The target was a DUF6680 domain-containing protein from Pseudomonadota: MTGITVSDGLLIAATILGPVAAVQAQKWLERSQNRKERKRMLFQTLMATRAVRGGSNDHVQALNLIELLFDGTNRKDKEVRDAWANYLDFLNEKIPQSEGEARTHFEKGTGLLISLLKAMGKSLGYDFNDVSLKRGVYFPQGHVDESTDQLAIRQGLAKLMKGEKPLDIKVIGS

The starting binder was a 113-residue nanobody: QVQLQESGGGLVQAGGSLRLSCAASGNIFGIYIMGWYRQAPGKEREFVAAINYFGKTNYADSVKGRFTISRDNAKNTVYLQMNSLKPEDTAVYYCASLDTPYWGQGTQVTVSS

In silico complex, binder last:
């Protein structure tokens, strides 16, 4: 009898099944937390590589893991998979041969990536808007070491994911 | 401002190979699609190949299977490997950025029969 009911369980049954149920609930909670953290790490990787790192191995690997980690039947996981399917279709489109079409193609791709990131963030309890996703990217100036800049981006994004305030980003006009 | 400099052109016998390079200088952040075009005397400039930041490519039918475009984002360089060259491939080859239109000065490729 699954879920051996409390009604079938006299005090003796509850005494035996209670500890088992508590252990199973704890194991379930730990698995749920581990899955959420893996989703968060995947999202962090995509956020860190969203600007100038198109085609990076980390970015591509993260994209390919979306269907594995967001595999639930709930609405939020489905929205993430739908957004990924749209972006994947875009990535498989024949790239344009002309200047005018190339600009429109790039803008379409940017919008689809932002929609994917927005859906993933929403699934993880964040509420990013399109403007925040565009402006939240740290752009290193001039001759800054790329390795150092990537580390700074990852550390800043981790603080954002932990509920700390967003990084201050100064728009440096020339 | 992005500046594009082609190199690697020259004279080659039919059936031979050449590798063109296009070095980009300046701030190339956000250059999404790079491509190669060619123009033979008396003809309109025509598309040869393009590659985006993710490595997705597009080729003109006339060069498909013979030419390979590749991109090294760390070196800001795009390459066109041209194999099994034919006299009709003779042209000035131009490197271009398509989404922010910058053009190189061109490099001559001549395929002798």
């Amino acid at each position: 009898m699954t879920g051996i009911t409390v009604s079938d369980g006299l005090l003796i049954a509850a005494t035996i099944l209670g500890p088992v149920a508590a252990v199973q609930a704890q194991k379930w909670l730990e698995r749920s937390q581990n899955r959420k953290e893996r989703k968060r790490m995947l999202f962090q990787t995509l956020m860190a590589t969203r600007a100038v790192r198109g085609g990076s191995n980390d970015h591509v690997q993260a994209l390919n893991l979306i269907e594995l980690l967001f595999d639930g039947t709930n609405r939020k996981d489905k929205e993430v998979r739908d957004a990924w399917a749209n972006y994947l279709d875009f990535l498989n489109e024949k790239i344009p041969q002309s200047e005018g079409e190339a600009r429109t193609h790039f803008e379409k791709g940017t919008g689809l990536l932002i929609s994917l990131l927005k859906a993933m963030g929403k699934s993880l309890g964040y509420d990013f808007n399109d403007v925040s996703l565009k402006r939240g990217v740290y752009f290193p100036q001039g001759h800054v070491d790329e390795s150092t800049d990537q580390l700074a981006i990852r550390q800043g994004l981790a603080k954002l994911m932990k509920g700390e305030k967003p990084l201050d980003i100064k728009v440096i006009g020339s | 401002q992005v500046q594009l400099q082609e190199s690697g052109g020259g004279l080659v016998q039919a059936g031979g190979s050449l590798r063109l390079s296009c070095a980009a200088s300046g701030n190339i952040f956000g250059i999404y699609i790079m491509g190669w075009y060619r123009q033979a005397p008396g003809k309109e400039r025509e598309f040869v190949a393009a590659i985006n930041y993710f490595g997705k490519t597009n080729y003109a039918d006339s060069v498909k299977g013979r030419f390979t475009i590749s991109r090294d984002n760390a070196k800001n360089t795009v390459y066109l490997q041209m194999n099994s060259l034919k006299p009709e491939d003779t042209a000035v080859y131009y490197c271009a950025s398509l989404d922010t239109p910058y053009w190189g000065q061109g490099t001559q490729v001549t395929v002798s029969s």

The site centered on the target's loop from Glu93 to Ser98 and its flanking helices, with a second patch around Val52 to Gly54. The nanobody approached it with all three CDRs and part of its framework. Numbering is sequential along each chain and follows no antibody scheme. All structures were modeled, and the effects on binding are estimates that no experiment has checked.

## Mutant 1: K56Y

Lys56 in CDR2 rested against target Asn92. Replacing it with tyrosine was predicted to impair binding, so the starting sequence remained the working design. The mutant could not be placed reliably, but a rigid ring may fit here less easily than a flexible lysine.

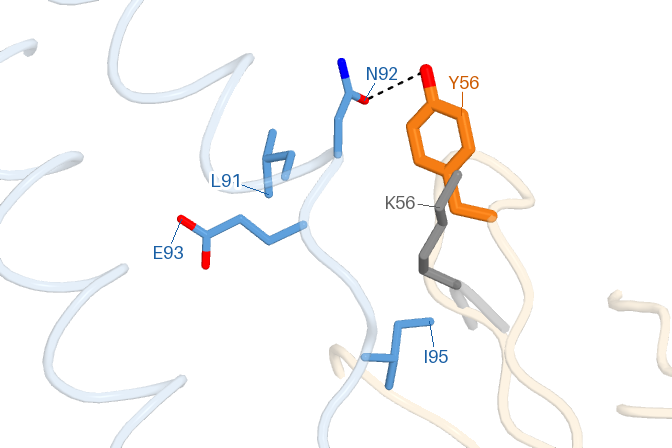
K56Y is shown with the old side chain in gray, the new one in orange, and target Leu91, Asn92, Glu93 and Ile95 in blue. Dashes in these pictures mark polar contacts in a single prediction; only those that persist from model to model count as bonds in the text.

## Mutant 2: F54E

Phe54, a CDR2 residue touching target Leu91, became glutamate. This mutant ranked lower and had no dependable pose. Putting a charge against a hydrocarbon side chain was probably costly.

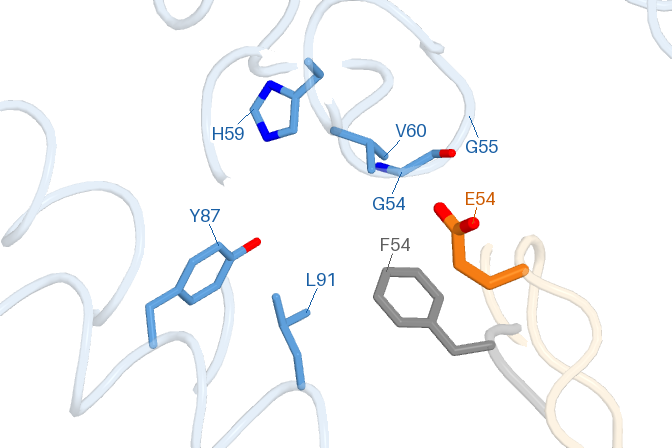
F54E is shown with target His59, Val60, Tyr87 and Leu91.

## Mutant 3: N52Y

Tyrosine replaced CDR2 Asn52, which lay against target Ile95. The mutant was expected to be a much weaker binder. Its position on the target was uncertain, though the large ring may have lacked room beside the loop.

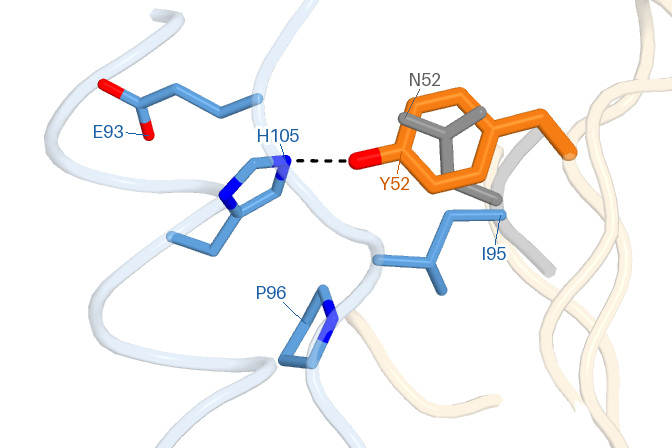
N52Y appears with target Glu93, Ile95, Pro96 and His105.

## Mutant 4: D99M

Asp99 in CDR3 only grazed target Ala102. Methionine here was predicted to improve binding, and D99M entered the working design.

Met99 packed against target Ala102 and Phe106, and its backbone hydrogen-bonded to target Arg103. The nanobody also shifted, bringing its Phe54 against target Arg53. A long nonpolar side chain probably suited this helix face better than a short carboxylate, which is costly to strip of water.

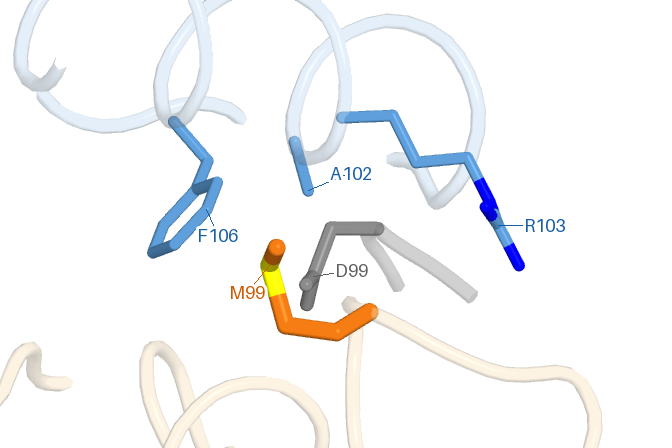
D99M is shown with target Ala102, Arg103 and Phe106.

## Mutant 5: F54R

Binder Phe54 now sat among target Arg53, Gly54, Val60, Leu63 and Leu91. Exchanging it for arginine was expected to reduce affinity, and phenylalanine stayed. No reliable pose emerged, but the losses with both charges suggested that this largely hydrophobic patch preferred a nonpolar partner.

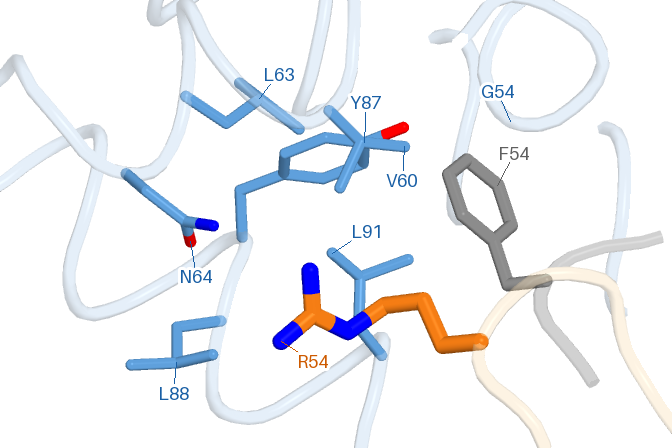
F54R appears with target Val60, Leu63, Tyr87 and Leu91.

## Mutant 6: F29R

Phe29 in CDR1, initially against target Val52 and Phe139, now touched target Phe106. With arginine in its place the design ranked about the same, and the mutation was not kept. Arg29 found no consistent partner, suggesting that the phenylalanine contact had contributed little.

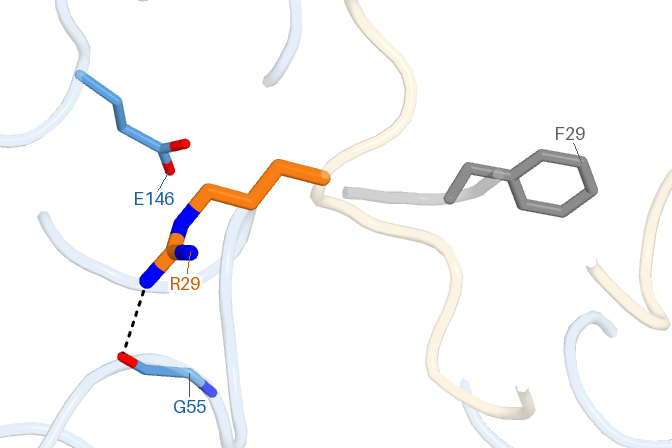
F29R is shown with target Gly55 and Glu146, with the old binder superimposed on the new pose.

## Mutant 7: F54L

Leucine replaced binder Phe54 in the patch around target Val60, Leu63 and Leu91. The mutation was predicted to impair binding and was dropped.

Leu54 retained only target Val60 and Leu91. As the pose shifted, binder Asn52 gained a hydrogen bond to the target's Leu91 backbone and binder Tyr53 reached target His59 and Val60, while binder Ile33 lost target Ala102. Hydrophobicity alone was apparently insufficient, and the broad ring probably filled the patch better.

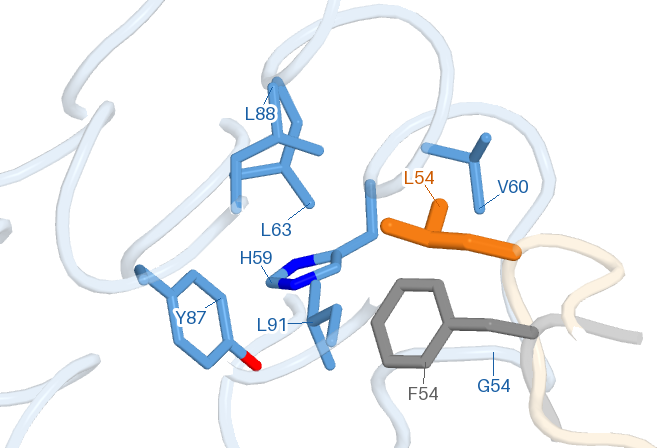
F54L is shown with target His59, Val60, Leu63 and Leu91.

## Mutant 8: N52P

Binder Asn52, still against target Ile95, became proline. The mutant ranked far below the working design, with no trustworthy pose. Proline restricts the backbone and removes its amide hydrogen, which may have distorted CDR2.

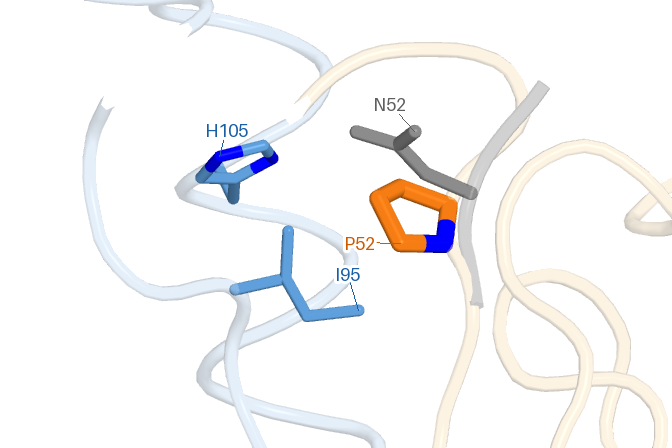
N52P is overlaid on the earlier design's pose, with target Ile95 and His105.

## Mutant 9: L98N

Leu98 in CDR3 leaned on target Gln97. Substituting asparagine was expected to reduce affinity sharply, so leucine remained. The complex could not be modeled with confidence. Glutamine has methylene groups below its polar tip, and leucine may have covered them in a way that a small amide could not.

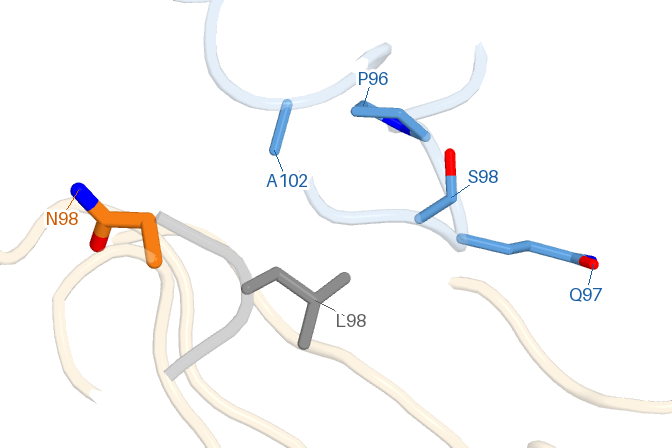
L98N is overlaid on the earlier design's pose, with target Pro96, Gln97, Ser98 and Ala102.

## Mutant 10: F29Y

Tyrosine added a hydroxyl to binder Phe29, the ring beside target Phe106. Expected to be a stronger binder, this mutant became the working design. Tyr29 kept the same partner and showed no new hydrogen bond, so the contacts did not explain the gain.

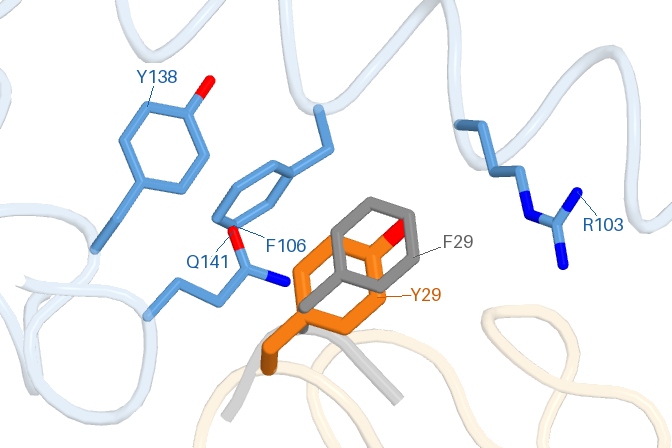
F29Y appears with target Arg103, Phe106, Tyr138 and Gln141.

## Mutant 11: P101N

Pro101 in CDR3 lightly brushed target Glu99 and Arg103. Asparagine left predicted binding essentially unchanged and was not adopted. Asn101 made fuller contact with target Glu99, but that apparently offered no net benefit.

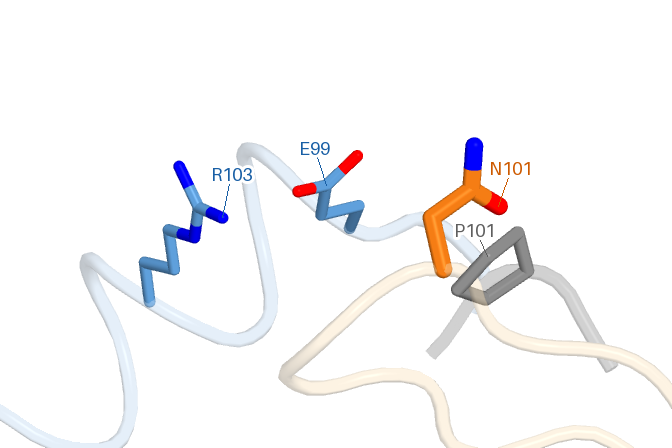
P101N is shown with target Glu99 and Arg103.

## Mutant 12: I28L

Ile28 in CDR1, which touched target Ala51 and Val52, became its isomer leucine. The two designs ranked about equally, and isoleucine stayed. Leu28 met the same residues, suggesting that this nonpolar surface accepted either branching pattern.

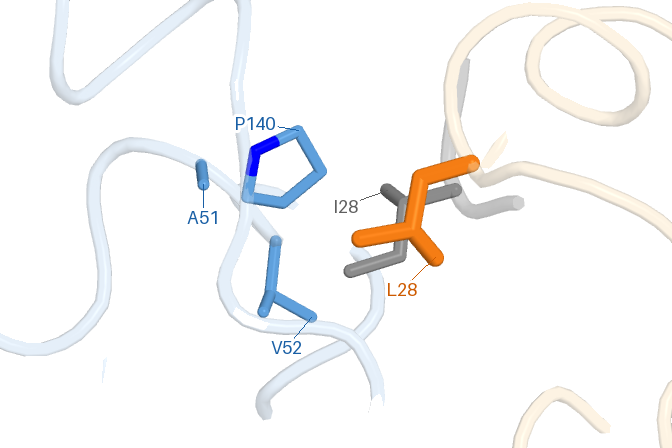
I28L appears with target Ala51, Val52 and Pro140.

## Mutant 13: Y53T

Tyr53 in CDR2 lay across target Gly54 and Gly55. Threonine here was predicted to improve binding greatly, and Y53T joined the working design.

Thr53 still touched both glycines and added a hydrogen bond to the backbone of target Gly54. Having no side chains, glycines leave their backbone accessible. Threonine probably held its hydroxyl at a suitable distance, whereas tyrosine carried its own at the far end of a ring.

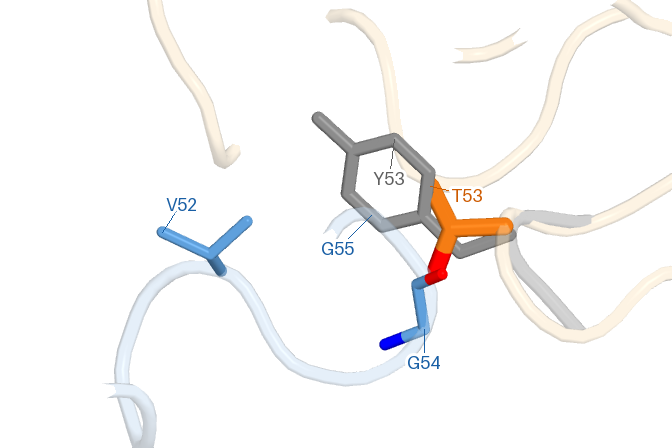
Y53T is shown with target Val52, Gly54 and Gly55.

## Mutant 14: N52H

Histidine replaced binder Asn52 beside target Ile95. The result was expected to be a weaker binder and was set aside.

His52 kept that contact and hydrogen-bonded to target His105, while the bond from binder Thr53 moved from the backbone of target Gly54 to Gly55. The larger residue may have nudged CDR2 out of position, at a cost the new bond did not repay.

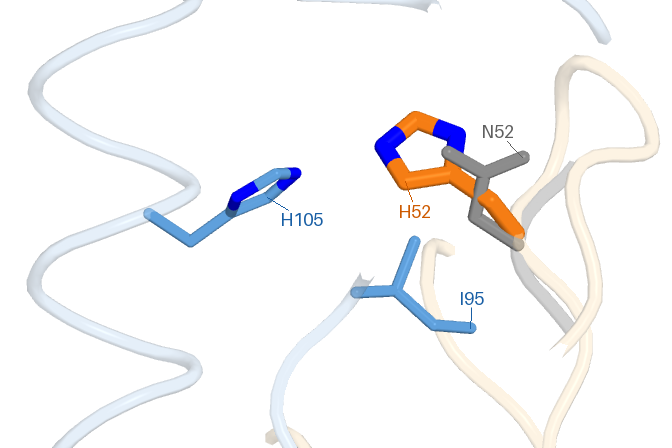
N52H appears with target Ile95 and His105.

## Mutant 15: I51W

Ile51 in CDR2, in only marginal contact with target Ile95, became tryptophan. This mutant ranked lower and was not kept.

Trp51 made no better contact. Binder Thr53 and framework Asn73 both lost their hydrogen bonds to the target's Gly54 backbone, and Asn73 also came away from target Gly55. The bulky indole probably disturbed the seating of these binder residues.

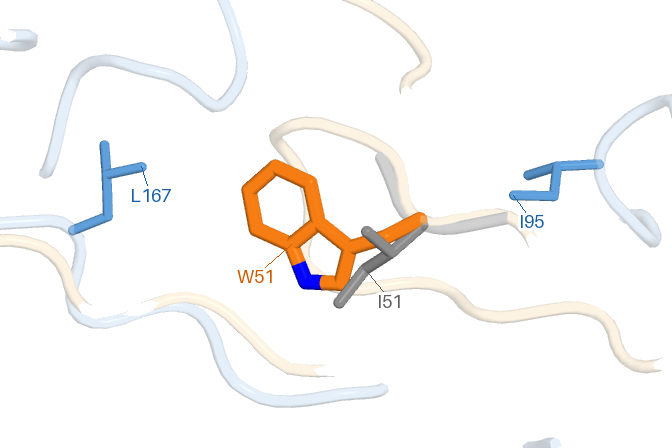
I51W is shown with target Ile95 and Leu167, with the old binder superimposed on the new pose.

## The final design

The best design carried D99M, F29Y and Y53T, had a confidently predicted interface, and ranked far higher than the start: QVQLQESGGGLVQAGGSLRLSCAASGNIYGIYIMGWYRQAPGKEREFVAAINTFGKTNYADSVKGRFTISRDNAKNTVYLQMNSLKPEDTAVYYCASLMTPYWGQGTQVTVSS

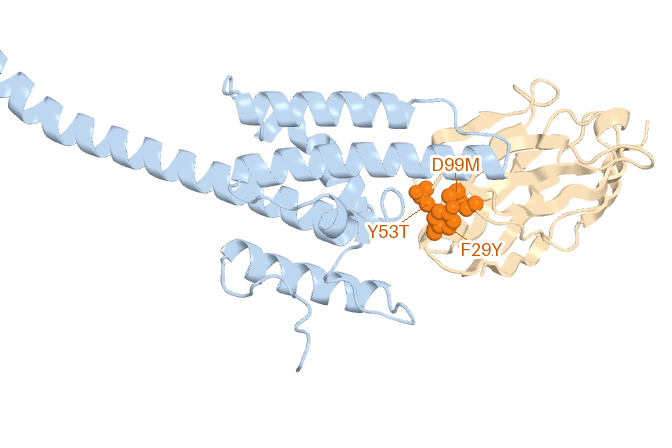
The whole complex is shown with the target in pale blue, the binder in pale orange, and the side chains changed by F29Y, Y53T and D99M as orange spheres.

## What the target favored

The predictions favored nonpolar side chains at three binder positions: phenylalanine at 54 against target Val60 and Leu91, leucine at 98 against target Gln97, and methionine at 99 against target Ala102 and Phe106. Tyrosine was preferred at 29, also beside target Phe106.

The target's loops called for partners for their backbone. Binder Thr53, short and polar, gave the largest predicted gain and shared target Gly54 with binder Asn73. Binder Lys56, Asn58 and Tyr37 hydrogen-bonded to the backbone of target Asn92, Ile95 and Gln97, respectively, although positions 37, 58 and 73 were never varied.

The predictions argued against charge or the smaller leucine at binder position 54, asparagine at 98, bulky aromatics at 51 and 56, and tyrosine, histidine or proline in place of the compact Asn52. Positions 28 and 101 each tolerated the one substitution tried.